Q: The target is a Streptomyces HicB family antitoxin from a type II toxin-antitoxin system.

Target sequence: MTIKVSAVVSHESPWWVARCVEAEVSSQGTSEQEALENLKDAVEAYLKAEPILTLDEPPRLEEIEVGS

Starting antibody Fv: VH: EVQLQQSGTVLARPGTSVKMSCKASGYTFTNYKIHWVKQRPGQGLEWIGSILPKDGKTNYKQKFKGKAKLTAVTSASTAYMEVNSLTNEDSAVYYCTRAFLTSFFDYWGQGTLVTVSA VL: DIQMTQTTSSLSASLGDRVTIGCRASQDINDYLNWYQQKPDGAVRLLIYYADELDSGVPSRFSGSGSGTHFSLTISNLEQEDIGTYFCHQGYKKPRTFGSGTKLEIK

Computed backbone of the complex, before any changes:
Amino acid sequence: MTIKVSAVVSHESPWWVARCVEAEVSSQGTSEQEALENLKDAVEAYLKAEPILTLDEPPRLEEIEVGS
Amino acid sequence: EVQLQQSGTVLARPGTSVKMSCKASGYTFTNYKIHWVKQRPGQGLEWIGSILPKDGKTNYKQKFKGKAKLTAVTSASTAYMEVNSLTNEDSAVYYCTRAFLTSFFDYWGQGTLVTVSA
Amino acid sequence: DIQMTQTTSSLSASLGDRVTIGCRASQDINDYLNWYQQKPDGAVRLLIYYADELDSGVPSRFSGSGSGTHFSLTISNLEQEDIGTYFCHQGYKKPRTFGSGTKLEIK
């Protein structure tokens, strides 16, 4: 069975950081692809210890306006 | 082998309540949400709500709040749905189904037929 | 609520045919679209999840496609056991909603 999880990717040179929303797990690498591959491994390990993500809906990325 | 075994056919009078069961086997019952789906004769599928057996938290479609009550007994690996104040509109087949993650229902019970008649 | 539309309510086809069943969502649901088969005796099974992923044990003659708002289920080499009603379902937002179903009959 293939499952999908959500990742937020950010670049803080020289590093790329990938954070999983459903598992609260993150990883990094020297490229976006490496960060995502490392995140995949970390999520797979997480799911061996806690095999279910219990969100009511798939995560969504939204923009909100805030004062500054 | 994952299985959801539902309780048998119910013949009920208007104004009464029915409580039906969904017994799970072949997986860790507390880790997966159980959803309930209604199908009136000759009609499509309608989502009622869900329960996570681990903590008993429920979600209901608005029209079923106060009409349906979802519970689970973890020691028996069994989820229950009670439908109150029965009318002819409640005559339907009711399915329980397991959600893996958030998005799809991977195993279904065989359905419980409820017939409401005077 | 997200409306799921299956405009074809019934479909009659011959053994060996290739049939396609459509489903449209009232808003973008990405690929959170699933297909279920209901047999004449009422038994329901998952066929396709994430729009195009075949569930375990489902024959490879079934396939899914689409994303966003337009989706389809294709059955190749239609067999007698494929008789039933096919429902699309969105797993994107509550309340979960289903299409009205497409009944497939063999003539």

A: All structures here are computed rather than measured, as is each verdict on whether binding strengthens, weakens or holds.

Q: Numbering each chain sequentially, what does light-chain K93T do?

A: Predicted binding is weaker. In CDR-L3, Lys93 lies against target Glu57 and Arg60, despite sharing the arginine's charge. The threonine mutant cannot be placed reliably, so its contacts are unknown.

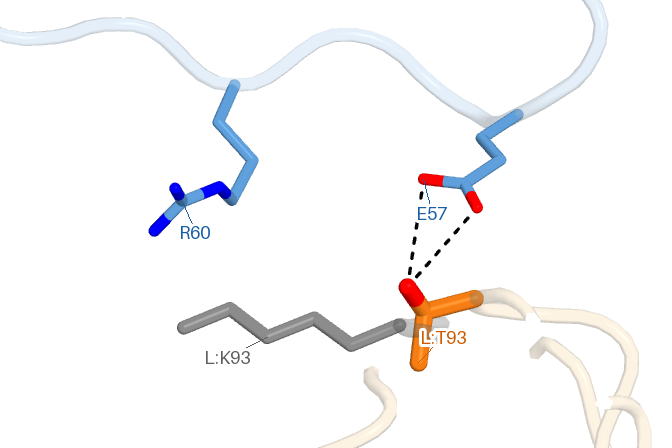
Light-chain K93T, with the old side chain gray, the new one orange, and target Glu57 and Arg60 blue. In every panel, a dashed line is a polar contact in that particular model; the text follows the consensus of the predictions, so the two can differ.

Q: What about light-chain Y32W?

A: It also weakens predicted binding. Tyr32 in CDR-L1 rests on target Pro58. Tryptophan may be too bulky there, though no dependable model of the mutant confirms this.

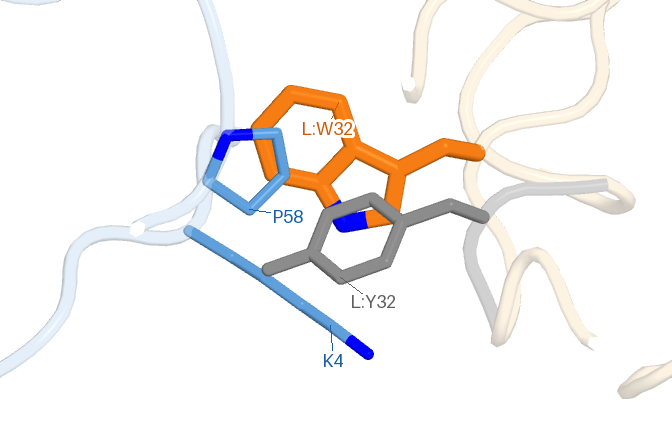
Light-chain Y32W with target Lys4 and Pro58.

Q: And light-chain K94L?

A: Predicted binding is stronger, and this mutant becomes the parent for further substitutions. Leucine gives up lysine's salt bridge to target Asp56 but still touches that residue and keeps the backbone hydrogen bond to Glu57. Heavy-chain Lys33 gains a hydrogen bond to the target's Leu55 backbone. Since Lys33 already pairs with Asp56, a second positive partner may be dispensable.

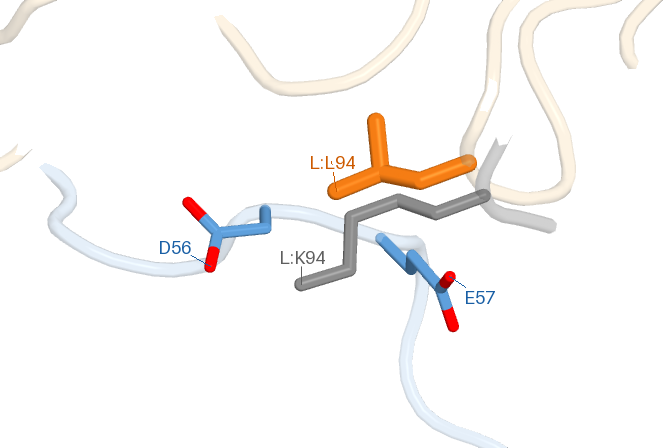
Light-chain K94L with target Asp56 and Glu57.

Q: How does light-chain K93N fare?

A: The prediction is weaker binding. Lys93 contacts target Glu57 in the parent, while the mutant's placement is uncertain. With threonine also unfavorable, lysine's length or charge may matter beside that glutamate.

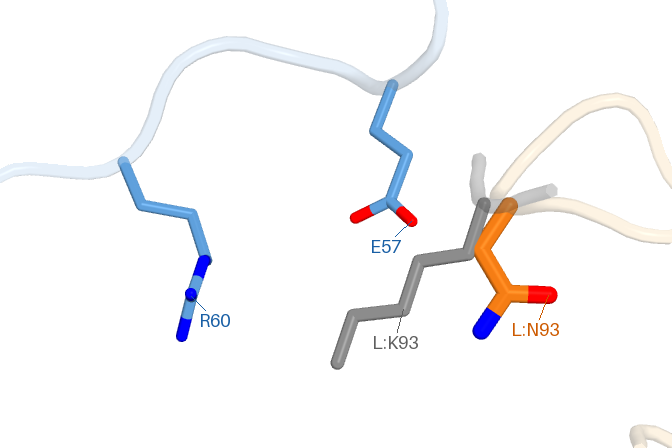
Light-chain K93N with target Glu57 and Arg60.

Q: What happens with light-chain Y49W?

A: Predicted binding weakens, so the parent stays. This framework tyrosine hydrogen-bonds to the backbone of target Thr2. Tryptophan is larger and lacks the hydroxyl, but without a trustworthy structure the cause remains open.

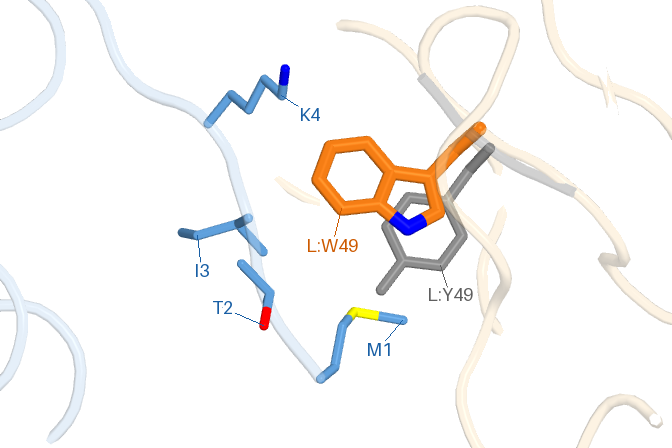
Light-chain Y49W with target Met1 through Lys4.

Q: What about heavy-chain T102Y?

A: It strengthens predicted binding and is carried forward. Thr102 in CDR-H3 touches target Leu55, Asp56 and Glu57. Tyrosine keeps those contacts, reaches Pro58 and Pro59, and hydrogen-bonds to Glu22. Its broad ring and polar tip plausibly suit this mixture of prolines and acidic residues. Heavy-chain Leu52 also picks up target Ile52, and light-chain Tyr92 meets Pro58.

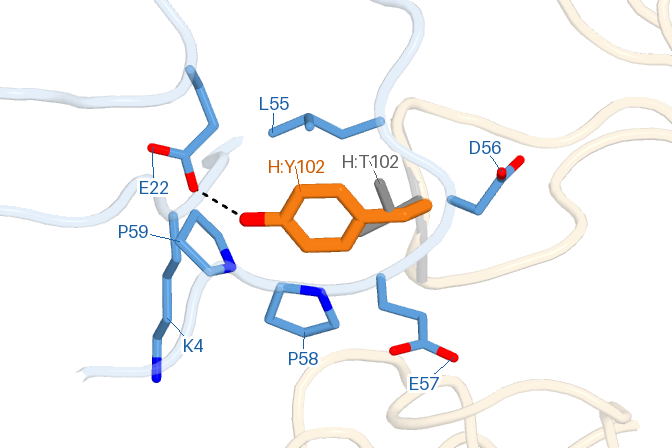
Heavy-chain T102Y with target Glu22 and Leu55 through Pro59.

Q: And light-chain G91F?

A: Predicted binding is about the same, so glycine stays. Phenylalanine sits against target Pro58, which glycine only grazes, and other contacts form with Ile3 and Glu57. However, light-chain Tyr92 loses Pro58 and light-chain Arg96 loses its hydrogen bond to Asp56, perhaps cancelling the gains.

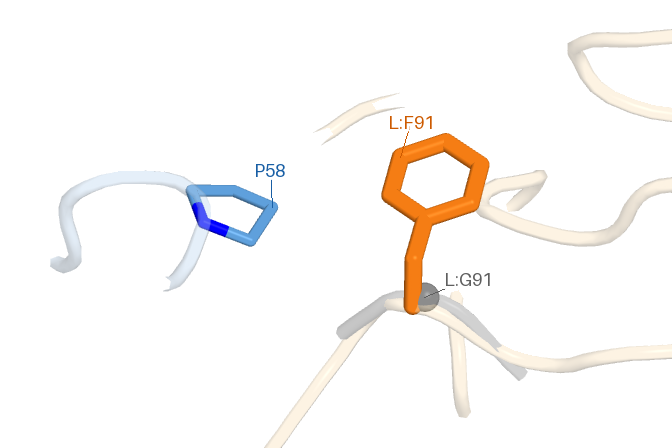
Light-chain G91F with target Pro58.

Q: What does heavy-chain Y102L do?

A: Binding is predicted to be weaker. Leucine retains only target Leu55, losing the Glu22 hydrogen bond and the stretch from Asp56 to Pro59. Hydrophobicity alone apparently cannot replace tyrosine's reach and hydroxyl.

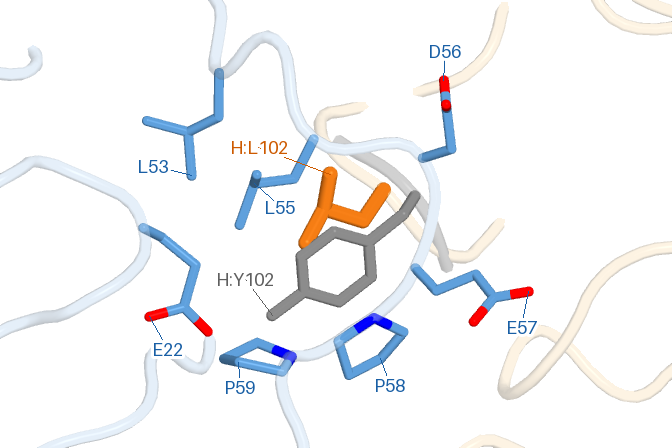
Heavy-chain Y102L with target Glu22 and Leu55 through Pro59.

Q: How about light-chain R96E?

A: Predicted binding hardly changes, and the substitution is not kept. Arginine hydrogen-bonds to the backbone of target Asp56, whereas glutamate finds no lasting partner. Light-chain Leu94 shifts its packing from Asp56 to Glu57. The arginine's bond therefore seems inessential.

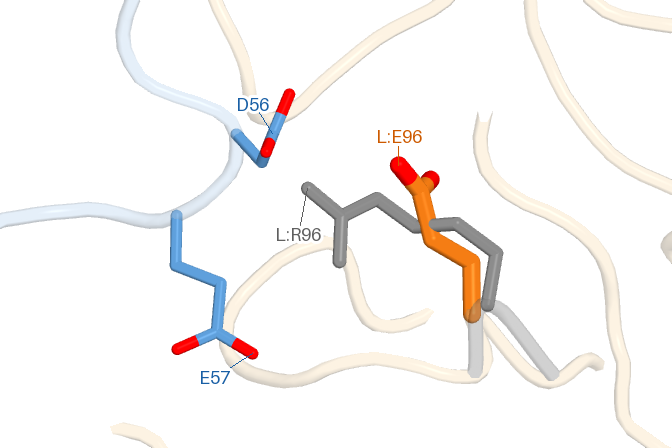
Light-chain R96E with target Asp56 and Glu57.

Q: And heavy-chain K54L?

A: Predicted binding holds level, leaving the parent unchanged. Either side chain at this CDR-H2 position leans on target Ile52, suggesting that lysine's hydrocarbon stem already suffices. Heavy-chain Leu52 loses its own contact with that isoleucine.

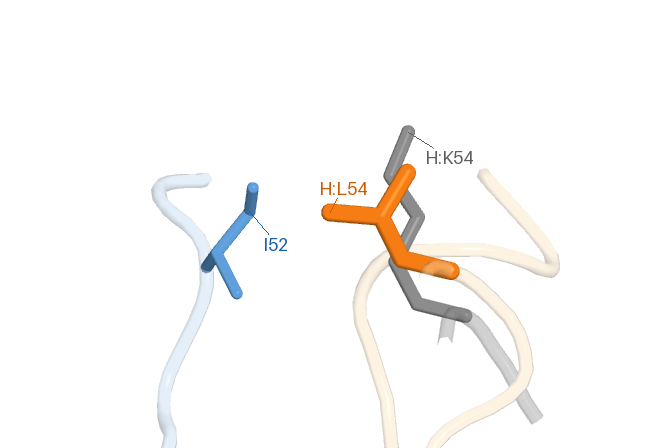
Heavy-chain K54L with target Ile52.

Q: What comes of heavy-chain F100L?

A: Stronger predicted binding makes this the new parent. Phenylalanine covers target Met1 and Ile3, while leucine covers Ile3 and Leu53, so the smaller, branched side chain may fit better between these aliphatic residues. Heavy-chain Leu101 also gains contact with target Glu22, although heavy-chain Lys33 loses its bond to the Leu55 backbone.

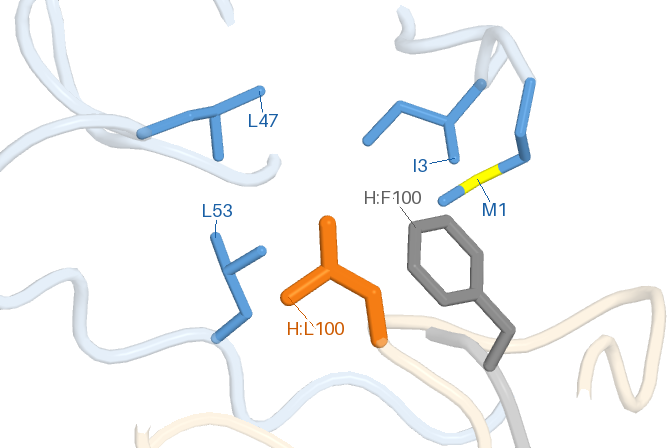
Heavy-chain F100L with target Met1, Ile3, Leu47 and Leu53.

Q: What about light-chain Y32S?

A: Predicted binding is far weaker, despite contacts gained elsewhere. Serine scarcely reaches target Pro58, where tyrosine packs. Aromatic rings pair well with proline, and the serine and tryptophan results together suggest that tyrosine's size suits this spot.

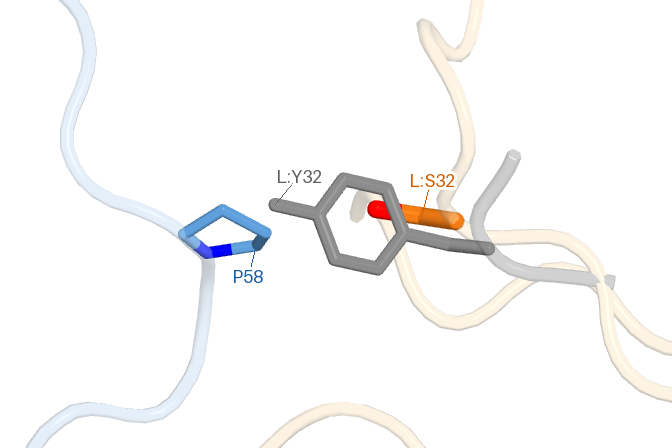
Light-chain Y32S with target Pro58.

Q: And light-chain R96T?

A: This mutant has weaker predicted binding. The bond to the target's Asp56 backbone disappears, but glutamate loses it too without penalty. The difference may lie in heavy-chain CDR-H3, where Leu100 loses target Leu53, and Leu101 and Tyr102 stop packing against target Glu22.

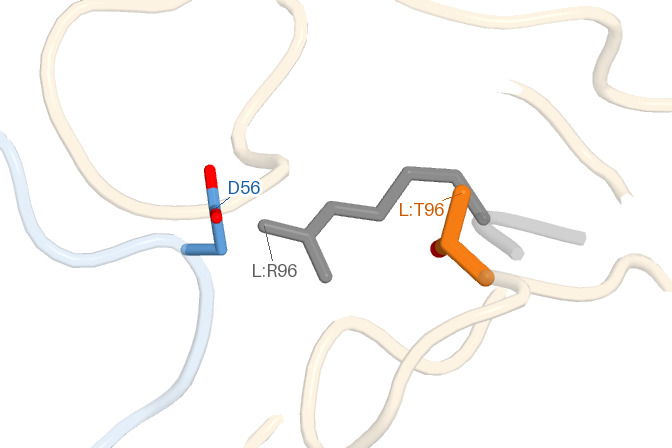
Light-chain R96T with target Asp56.

Q: How does heavy-chain Y102R fare?

A: It makes predicted binding much weaker, so tyrosine stays. Arginine forms a salt bridge with target Glu22 but loses Leu55. Other heavy-chain contacts rearrange: Lys54 gains a salt bridge to target Glu50, while Lys33 loses a hydrogen bond to target Thr54 and Leu100 leaves target Leu53. Added charge pairs apparently cannot make up for the ring's fit.

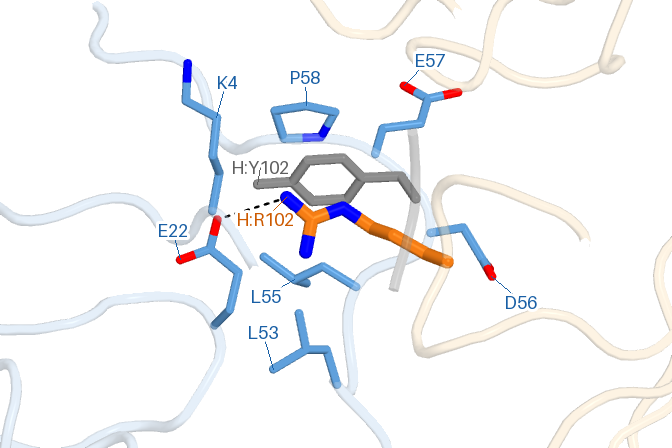
Heavy-chain Y102R with target Glu22, Leu53 and Leu55 through Pro58.

Q: What about heavy-chain L101I together with light-chain Y49N/Y92H?

A: Predicted binding is stronger, and all three are kept. In the heavy chain, Ile101 trades leucine's contact with target Glu22 for the nonpolar Ile3 and Leu53, and Leu100 gains target Met1. In the light chain, Asn49 only brushes target Thr2, losing tyrosine's hydrogen bond, while His92 skims target Glu57 and Pro58 instead of packing against the proline. Better hydrophobic packing may outweigh those losses, but no substitution is tested alone, so none can take the credit.

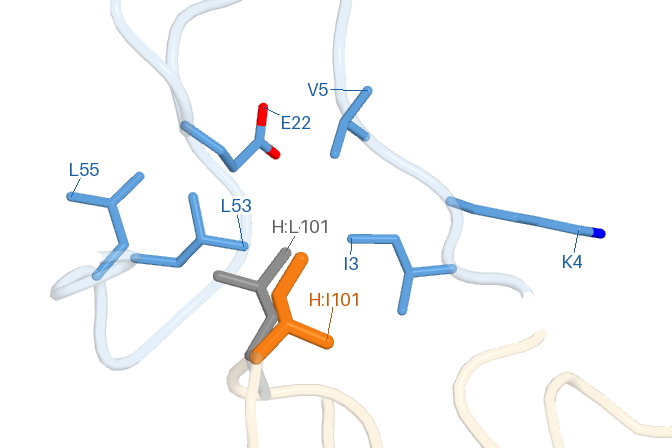
Heavy-chain L101I with target Ile3, Glu22 and Leu53.

Q: Which design is best overall?

A: That mutant, which carries heavy-chain F100L/L101I/T102Y and light-chain Y49N/Y92H/K94L. Its predicted binding is far stronger than the starting design's, with moderate confidence in the modelled interface.

Final sequence: VH: EVQLQQSGTVLARPGTSVKMSCKASGYTFTNYKIHWVKQRPGQGLEWIGSILPKDGKTNYKQKFKGKAKLTAVTSASTAYMEVNSLTNEDSAVYYCTRALIYSFFDYWGQGTLVTVSA VL: DIQMTQTTSSLSASLGDRVTIGCRASQDINDYLNWYQQKPDGAVRLLINYADELDSGVPSRFSGSGSGTHFSLTISNLEQEDIGTYFCHQGHKLPRTFGSGTKLEIK

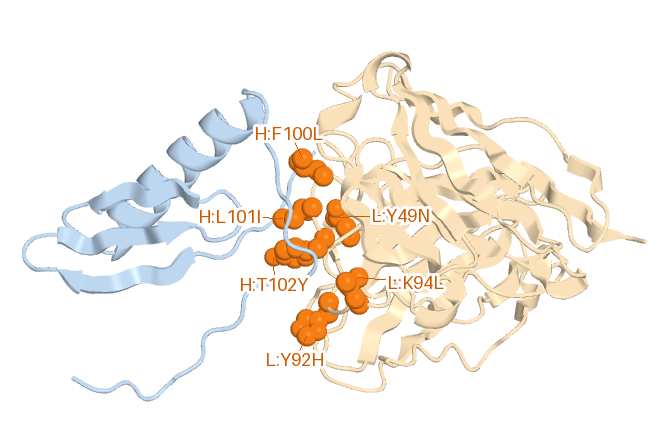
The whole final complex, with the target pale blue, the binder pale orange and the substituted side chains as orange spheres.

Q: What does this target want from a binder?

A: The predictions favor branched hydrophobic residues at heavy-chain 100 and 101, against target Met1, Ile3 and Leu53. They favor tyrosine at heavy-chain 102, spanning target Leu55 to Pro58 and hydrogen-bonding to Glu22. In the light chain, they prefer Tyr32 on target Pro58, Lys93 beside Glu57 and Leu94 against Asp56.

Salt bridges accompany this packing, though no mutant tests these ones: heavy-chain Lys33 pairs with target Asp56, and light-chain Asp31 and Glu53 with target Lys4.

The predictions argue against leucine or arginine at heavy-chain 102 and, in the light chain, against serine or tryptophan at 32, tryptophan at 49, short polar residues at 93 and threonine at 96. On these target loops, side-chain fit appears to count for more than extra bulk or extra salt bridges.